# Editing a nanobody against argininosuccinate lyase

The target is argininosuccinate lyase from Roseobacteraceae, possibly a single domain of it: MPFRSPALLAGAVLIAAATAASAQDVEYTLINSSSATVLEFYTSPVEDDMWGEDLLAMTDLLPGEQGSVLIADGSQSCVYDMLFLFDDGTELTDTVDICELASYQLTD

The starting nanobody, numbered sequentially along the chain: QVQLVESGGGPVEAGGSLRLSCAASGRTFGNLYMAWFRQAPGKEREFLSVLDWGSGSTSIADSVKGRFTMSRDPAKITVYLQMNGLKPEDTAVYYCAARPYIVIGGIIFVFDYVDWGQGTQVTVSS

Here is the predicted structure of the unmutated complex.
Amino acid sequence: MPFRSPALLAGAVLIAAATAASAQDVEYTLINSSSATVLEFYTSPVEDDMWGEDLLAMTDLLPGEQGSVLIADGSQSCVYDMLFLFDDGTELTDTVDICELASYQLTD
Amino acid sequence: QVQLVESGGGPVEAGGSLRLSCAASGRTFGNLYMAWFRQAPGKEREFLSVLDWGSGSTSIADSVKGRFTMSRDPAKITVYLQMNGLKPEDTAVYYCAARPYIVIGGIIFVFDYVDWGQGTQVTVSS
């Protein structure tokens, strides 16, 4: 049995308002397994030279919390840059092939 | 943080109807899903319905489609669950929950449900 809660049909329910999500979009789970709060999260295709807006602008991702990231930006790229800023002042950058990704776990 | 208070539960005879309310207070986002769940004794929590606060769009779980509907009153910052044709198997504690989401440039981040009410009991007698 997967560790994710199946109580909510996760990906399908989250798009009720937008109806933009489709079965062909890339989705992965972001899991904060660290002891720090994630204050800011950015991701964009590696080909882009600029970050978009903070995906956590409206709220933070506390220790133990998680969410689903749905990539429906129309990009052909599988390789995305990621930037995380934490409340302890640390910064994490990474470059990840999200097309093969089920989850991305932040740890101490 | 969104504070959520459910009301409108109680005893009801089979075939009857109830309307549950979930009043929200505190900070609210335009990009917020509000949802109803229920949990019967000894069972896992079951998703029932979700409403996108910004658009008012709703989705209903297949298990209750045709009997339950979800709506909102923006002036009162309240969502409702209208339950018709109630059956003994609908007996449960009903919970309201909130789930923020963010959409930027074709990327969507959806939090797991982070704000929950304390629940309201619905008991359906035969």

All structures here are computed, and whether an edit helps, harms or preserves binding is a prediction rather than a measurement.

1. The first candidate carries Ile108→Thr in CDR3 and is more likely to bind, by the model. Ile108 makes a backbone hydrogen bond with target Leu70 and packs against that residue. Threonine keeps the hydrogen bond and gives up the packing, while the pose shifts and binder Phe109 reaches target Leu61. Both side chains are β-branched and suit an extended strand, so the backbone pairing probably matters more here than hydrophobic bulk. This candidate becomes the parent sequence.

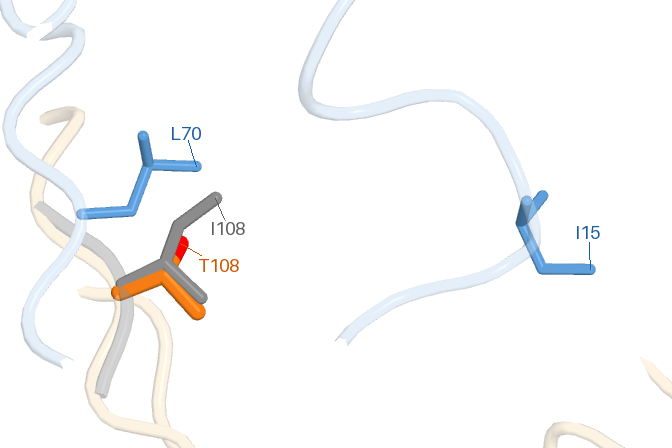
Ile108→Thr beside target Ile15 and Leu70, with the old side chain gray, the new one orange and target residues blue. These views use one predicted model apiece and draw its polar contacts as dashes; the text counts only contacts that most of the models share.

2. With Phe109→Leu and Asp112→Ser, both in CDR3, the model finds binding far less likely. In the parent, Phe109 lies among target Leu30, Leu55, Leu56, Leu61 and the strand from Gly67 to Val69, while Asp112 holds target Gln66 through backbone and side-chain hydrogen bonding. The candidate has no reliable pose. Leucine may underfill the hydrophobic site and serine may fall short of Gln66, but the two effects cannot be separated.

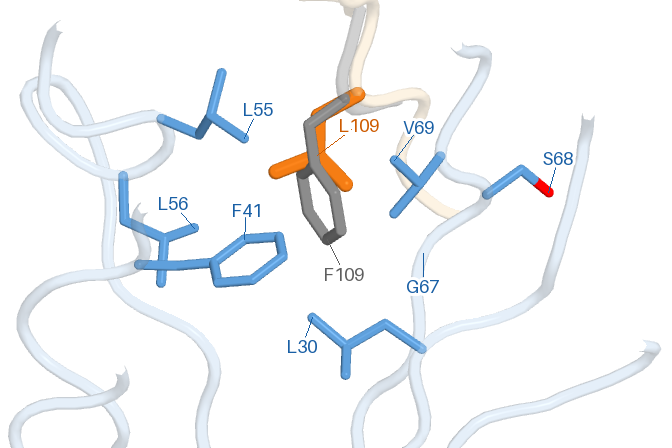
Phe109→Leu among target Leu30, Phe41, Leu55, Leu56 and Val69.

3. Ile104→Tyr and Ile107→Val, also in CDR3, make a candidate that is much less likely to bind, by the model. The parent's Ile104 rests on target Glu53 and Leu55, and its Ile107 on Thr43, Leu55 and Ile71. No trustworthy placement emerges after the edits. Valine removes a carbon from a hydrophobic contact and tyrosine adds a large rigid ring nearby, and either could spoil the fit around Leu55.

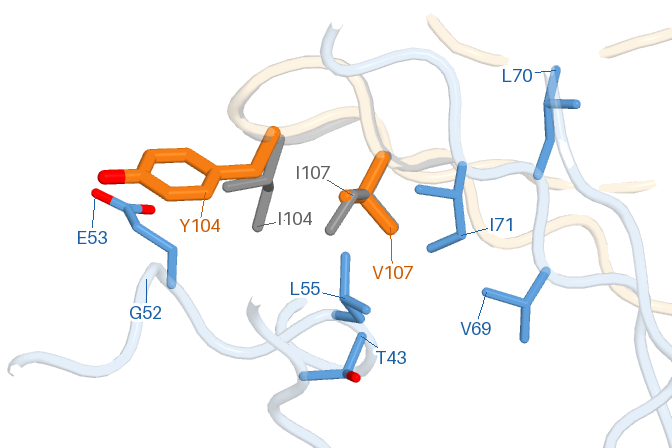
Ile104→Tyr and Ile107→Val near target Thr43, Glu53, Leu55 and Ile71.

4. The CDR3 pair Gly105→Glu and Phe109→Leu lowers the predicted likelihood of binding. Binder Gly105 only grazes target Asp73, and a glutamate there could bring like charges together. Again the model cannot place the nanobody with confidence. Since candidate 2 shares the leucine, suspicion falls on losing the aromatic ring, although each candidate carries another plausible culprit.

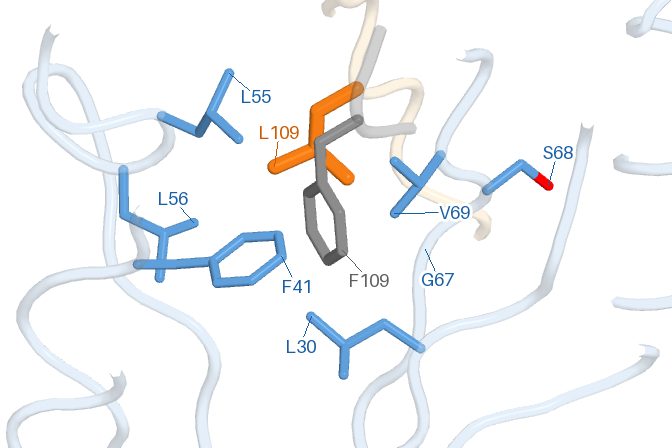
Phe109→Leu with target Leu30, Leu55, Leu56 and Gly67 to Val69.

5. Ser59→Thr in CDR2 comes with Val103→Thr and Ile104→Lys in CDR3, and the model rates the result more likely to bind. Binder positions 59 and 103 have no lasting contact with the target before or after. Lys104 packs on target Glu53 and Leu55 as isoleucine does, and binder Tyr113 gains contact with target Glu65. Lysine plausibly suits this spot, offering an aliphatic stem to the leucine and a positive charge to an acidic loop, but the gain belongs to the edits as a group. All three pass into the parent sequence.

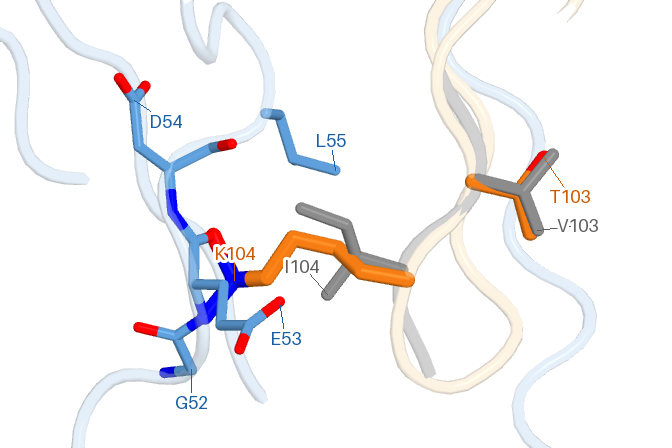
Val103→Thr and Ile104→Lys beside target Gly52, Glu53, Asp54 and Leu55.

6. Gly106→Ala with Ile107→Gln leaves the nanobody far less likely to bind in the prediction. The parent's Gly106 makes backbone hydrogen bonds with target Ala72 and Asp73, and Ile107 covers Thr43, Leu55 and Ile71. The edited CDR3 finds no dependable pose. Glycine may permit a backbone conformation that alanine resists, and glutamine puts a polar amide on a largely nonpolar patch.

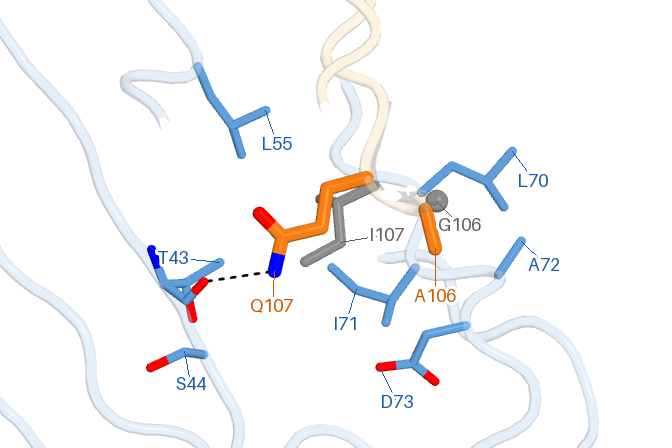
Gly106→Ala and Ile107→Gln near target Thr43, Leu55, Ile71, Ala72 and Asp73.

7. After Ala98→Arg, at the base of CDR3, the candidate is about as likely to bind as the parent, by the model. Alanine just brushes target Phe3, and arginine makes no persistent contact. Binder Tyr113 also lets go of target Glu65 with no evident cost, which suggests that both contacts are peripheral. The parent keeps its alanine.

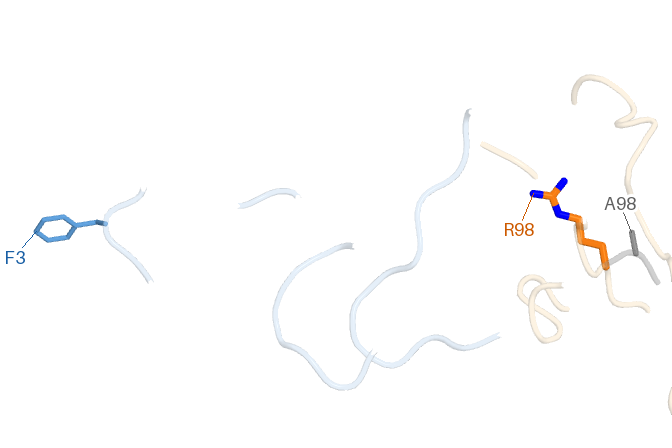
Ala98→Arg with target Phe3.

8. The model considers Phe109→Arg with Val110→Trp much less likely to bind. The parent's Phe109 packs on target Leu30, Leu56, Leu61, Gly67 and Val69, and Val110 pairs its backbone with Ser68. The candidate lacks a credible pose. Burying a charged guanidinium among leucines should be costly, and tryptophan might also crowd the paired strands, though neither edit is tested alone.

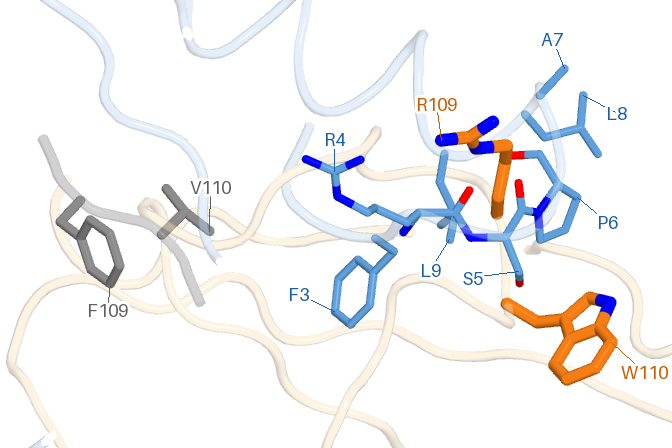
Phe109→Arg and Val110→Trp laid onto the parent's pose, with target Phe3 to Leu9.

9. Combining Ile102→Phe and Phe111→Arg in CDR3 makes binding far less likely, by the model. Binder Ile102 normally lies on target Leu55 and Leu56, and Phe111 on target Leu56, Thr59 and Leu61, so both cover the same hydrophobic loop. With the placement now uncertain, the new contacts cannot be read. Arginine seems a poor partner for that surface, and the ring at 102 may be too large.

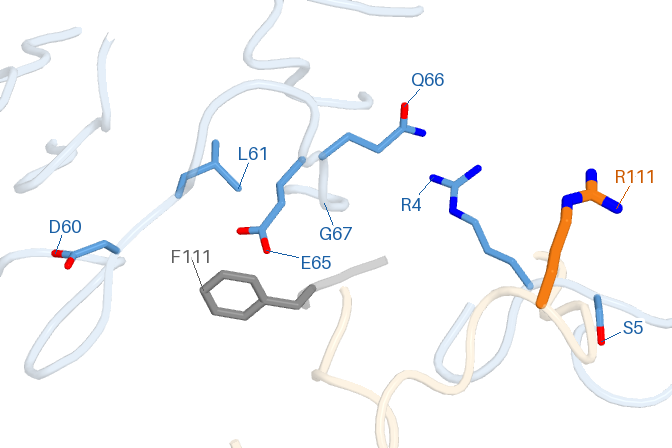
Phe111→Arg laid onto the parent's pose, near target Asp60, Leu61, Glu65, Gln66 and Gly67.

10. Gly106→Leu and Phe109→Ile sharply reduce the modelled likelihood of binding. The edits strike both the backbone link to target Ala72 and Asp73 and the packing around target Leu30 and Val69, and no convincing pose survives. As in candidate 6, position 106 may have no tolerance for a side chain. Isoleucine at 109 is still hydrophobic but probably lacks the reach and flat face of phenylalanine.

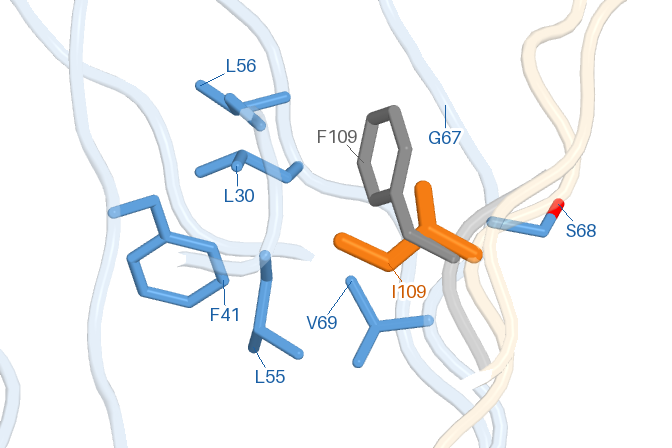
Phe109→Ile among target Leu30, Phe41, Leu55, Leu56 and Val69.

11. Three CDR3 edits, Arg99→Gln, Lys104→Ile and Val110→Thr, leave the predicted likelihood of binding essentially unchanged. Binder position 99 trades target Phe3 for Leu14, Ile104 still packs on Glu53 and Leu55, and Thr110 keeps the backbone bond to Ser68. In the shifted pose, binder Tyr113 packs on target Arg4, Asp115 forms a salt bridge with it, and Trp116 hydrogen bonds to target Ser5. These additions at the target's N-terminus bring no net benefit, though opposing effects could be cancelling. The parent stands.

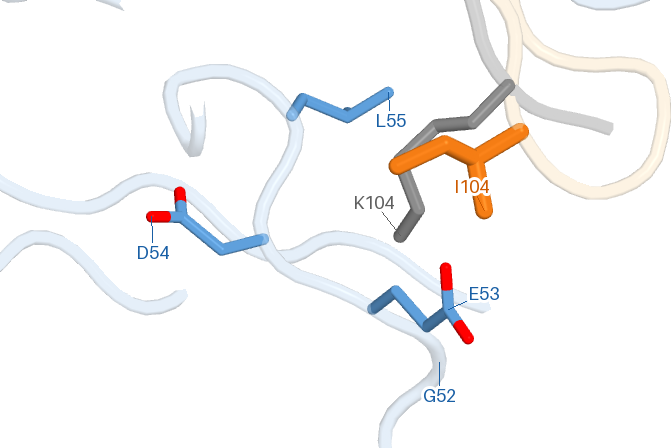
Lys104→Ile beside target Gly52, Glu53, Asp54 and Leu55.

12. With Tyr33→Arg in CDR1 and Phe109→Asp in CDR3, the candidate is far less likely to bind, by the model. The parent's Tyr33 packs on target Phe3, and Phe109 fills its leucine-lined site. The model settles on no reliable arrangement for the candidate. A short carboxylate would both leave that site underfilled and bury a charge, making it the likelier cause, although Arg33 may contribute.

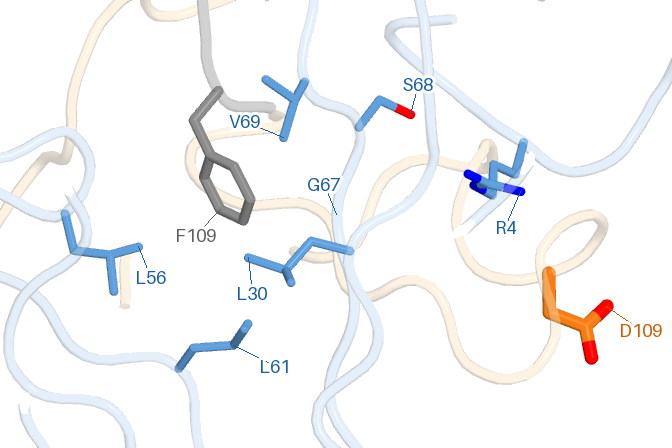
Phe109→Asp laid onto the parent's pose, among target Leu30, Leu56, Leu61, Gly67 and Val69.

13. The single edit Thr108→Tyr makes the nanobody much less likely to bind, according to the model. In the current parent, Thr108 pairs its backbone with target Leu70 and also rests against it. Tyrosine yields no well-defined pose, and here the loss can be assigned to one residue. Since isoleucine and threonine both support the pairing, the position appears to prefer a compact, β-branched side chain to a long aromatic one.

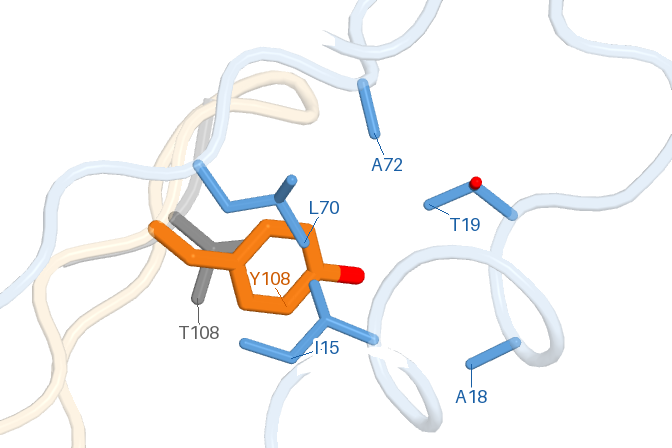
Thr108→Tyr near target Ile15, Ala18, Thr19, Leu70 and Ala72.

14. Tyr33→Ser, Ala98→Gly and Ile107→Ala together give a candidate the model finds less likely to bind. The pose shifts, with binder Ser33 leaving target Phe3 to skim Ile15 and Gly98 losing its faint touch on Phe3. Ala107 still meets target Leu55 but no longer reaches Thr43 or Ile71. That lost packing is a reasonable explanation and agrees with candidates 3 and 6, although position 107 changes alongside other residues in all three.

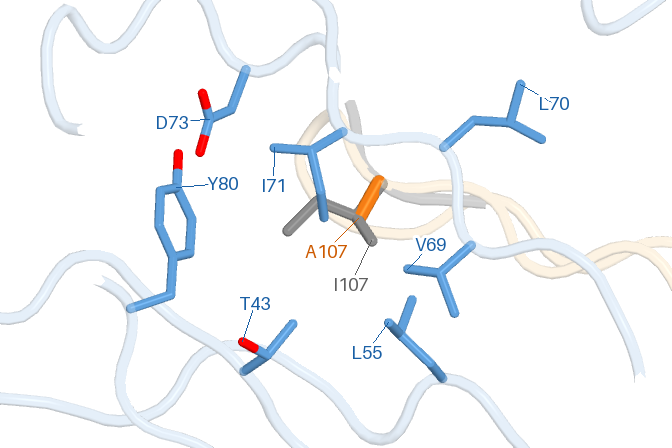
Ile107→Ala with target Thr43, Leu55, Val69 and Ile71.

15. Val110→Thr with Val114→Trp, both in CDR3, is more likely to bind, by the model. Thr110 preserves the backbone hydrogen bond to target Ser68, while Trp114 drops valine's packing on target Phe3 and finds no regular partner. The pose shifts. Threonine retains valine's strand-friendly shape and adds a hydroxyl, but the contacts do not explain the gain, and the same edit was part of neutral candidate 11. Both edits join the parent sequence.

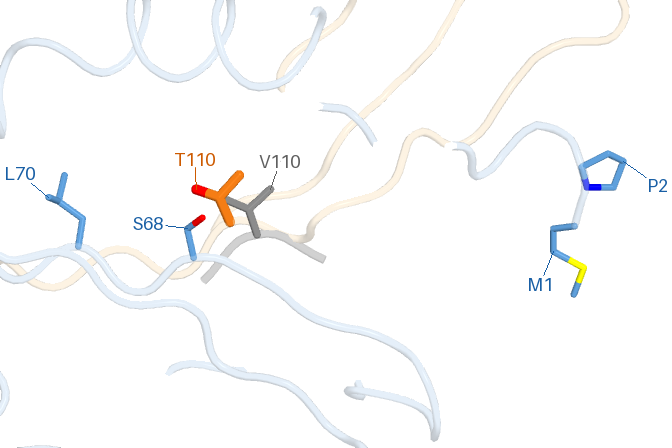
Val110→Thr near target Met1, Pro2, Ser68 and Leu70.

16. Phe29→Leu in CDR1, with Arg99→Pro and Thr110→Ser in CDR3, makes binding far less likely in the model. Binder Leu29 keeps target Met58 but loses Ala57, position 99 stays clear of the target, and Ser110 still bonds to the backbone of Ser68. Such modest contact changes hardly account for so large a drop. Proline may distort the base of CDR3, or the unbranched serine may loosen the strand.

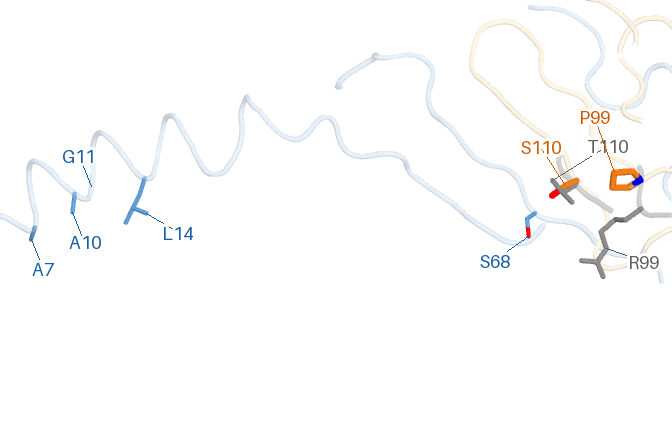
Arg99→Pro and Thr110→Ser with target Ala7, Ala10, Gly11, Leu14 and Ser68.

17. With Leu32→Phe in CDR1 and Arg99→Gln in CDR3, the model judges the nanobody more likely to bind. Neither position holds a stable contact with the target before or after, and the only contact change is that binder Ile107 loses target Thr43. The interface therefore offers no direct explanation. One possibility is that the new side chains support the binding loops from within the nanobody. The pair is carried forward in the parent sequence.

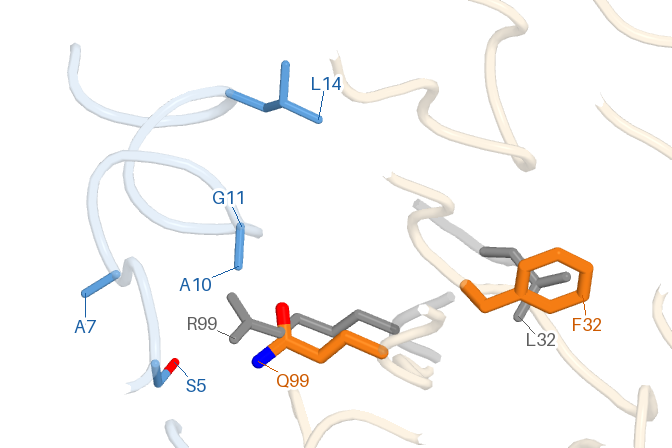
Leu32→Phe and Arg99→Gln with target Ser5, Ala7, Ala10, Gly11 and Leu14.

18. Thr59→Ser restores the starting CDR2 residue, and the candidate is neither more nor less likely to bind, by the model. Neither side chain engages the target consistently. This suggests that the gain in candidate 5 owed more to binder positions 103 and 104, though the surrounding sequence has since changed. The parent retains threonine.

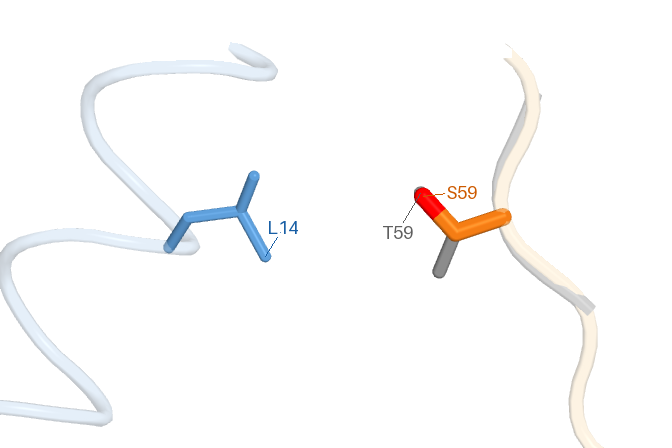
Thr59→Ser with target Leu14.

19. Phe29→Leu on its own leaves the predicted likelihood of binding about where it was. Leucine holds target Met58 and releases Ala57. Binder Arg27 gains a hydrogen bond to the Met58 backbone and Ile107 regains target Thr43, while Ile102 loses target Leu56 and Ala57. A smaller hydrophobic residue seems adequate at this edge, which points to Pro99 or Ser110 as the more probable trouble in candidate 16. The edit is not kept.

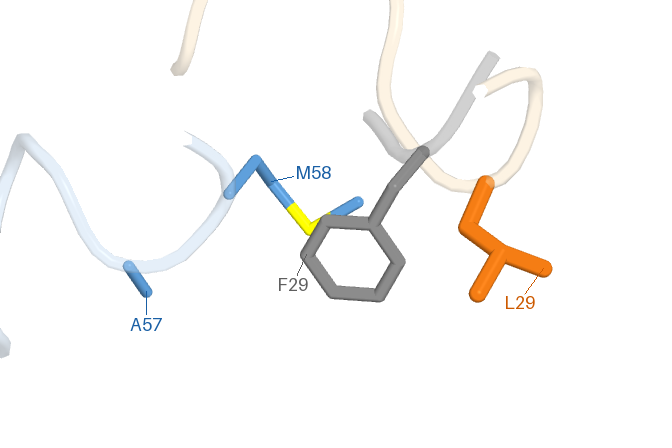
Phe29→Leu beside target Ala57 and Met58.

The best design overall is candidate 17, which is far more likely to bind than the starting nanobody, by the model, although its predicted interface is only moderately confident. It carries Leu32→Phe, Ser59→Thr, Arg99→Gln, Val103→Thr, Ile104→Lys, Ile108→Thr, Val110→Thr and Val114→Trp.

Its sequence is: QVQLVESGGGPVEAGGSLRLSCAASGRTFGNFYMAWFRQAPGKEREFLSVLDWGSGSTTIADSVKGRFTMSRDPAKITVYLQMNGLKPEDTAVYYCAAQPYITKGGITFTFDYWDWGQGTQVTVSS

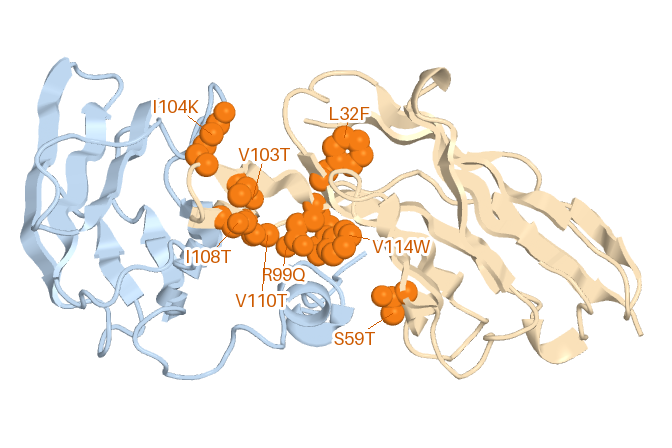
The final complex, with the target pale blue, the binder pale orange and side chains that differ from the start as orange spheres.

Against this target, the predictions favor a CDR3 that runs alongside the target's strand, with backbone hydrogen bonds from binder Gly106 to Ala72 and Asp73, Thr108 to Leu70, Thr110 to Ser68, and Asp112 to Gln66. They favor glycine at 106 and compact β-branched residues at 108 and 110, with threonine at 108 the only improvement traced to a single edit. Between these, hydrophobic side chains carry the packing: binder Ile107 on target Leu55 and Ile71, Phe109 among Leu30, Leu56, Leu61, Gly67 and Val69, and Phe111 on Thr59 and Leu61. Binder Ile102 covers target Leu55 to Ala57, and either phenylalanine or leucine at 29 serves for Met58. Lysine fits at 104, where the final model shows a salt bridge to target Glu53.

The predictions disfavor tyrosine at 108 most directly. From combined edits, they also argue against replacing Phe109 or Gly106, shrinking Ile107 or making it polar, putting charge on the hydrophobic face, and probably proline at 99. Extra contacts with the target's N-terminus show no clear predicted benefit.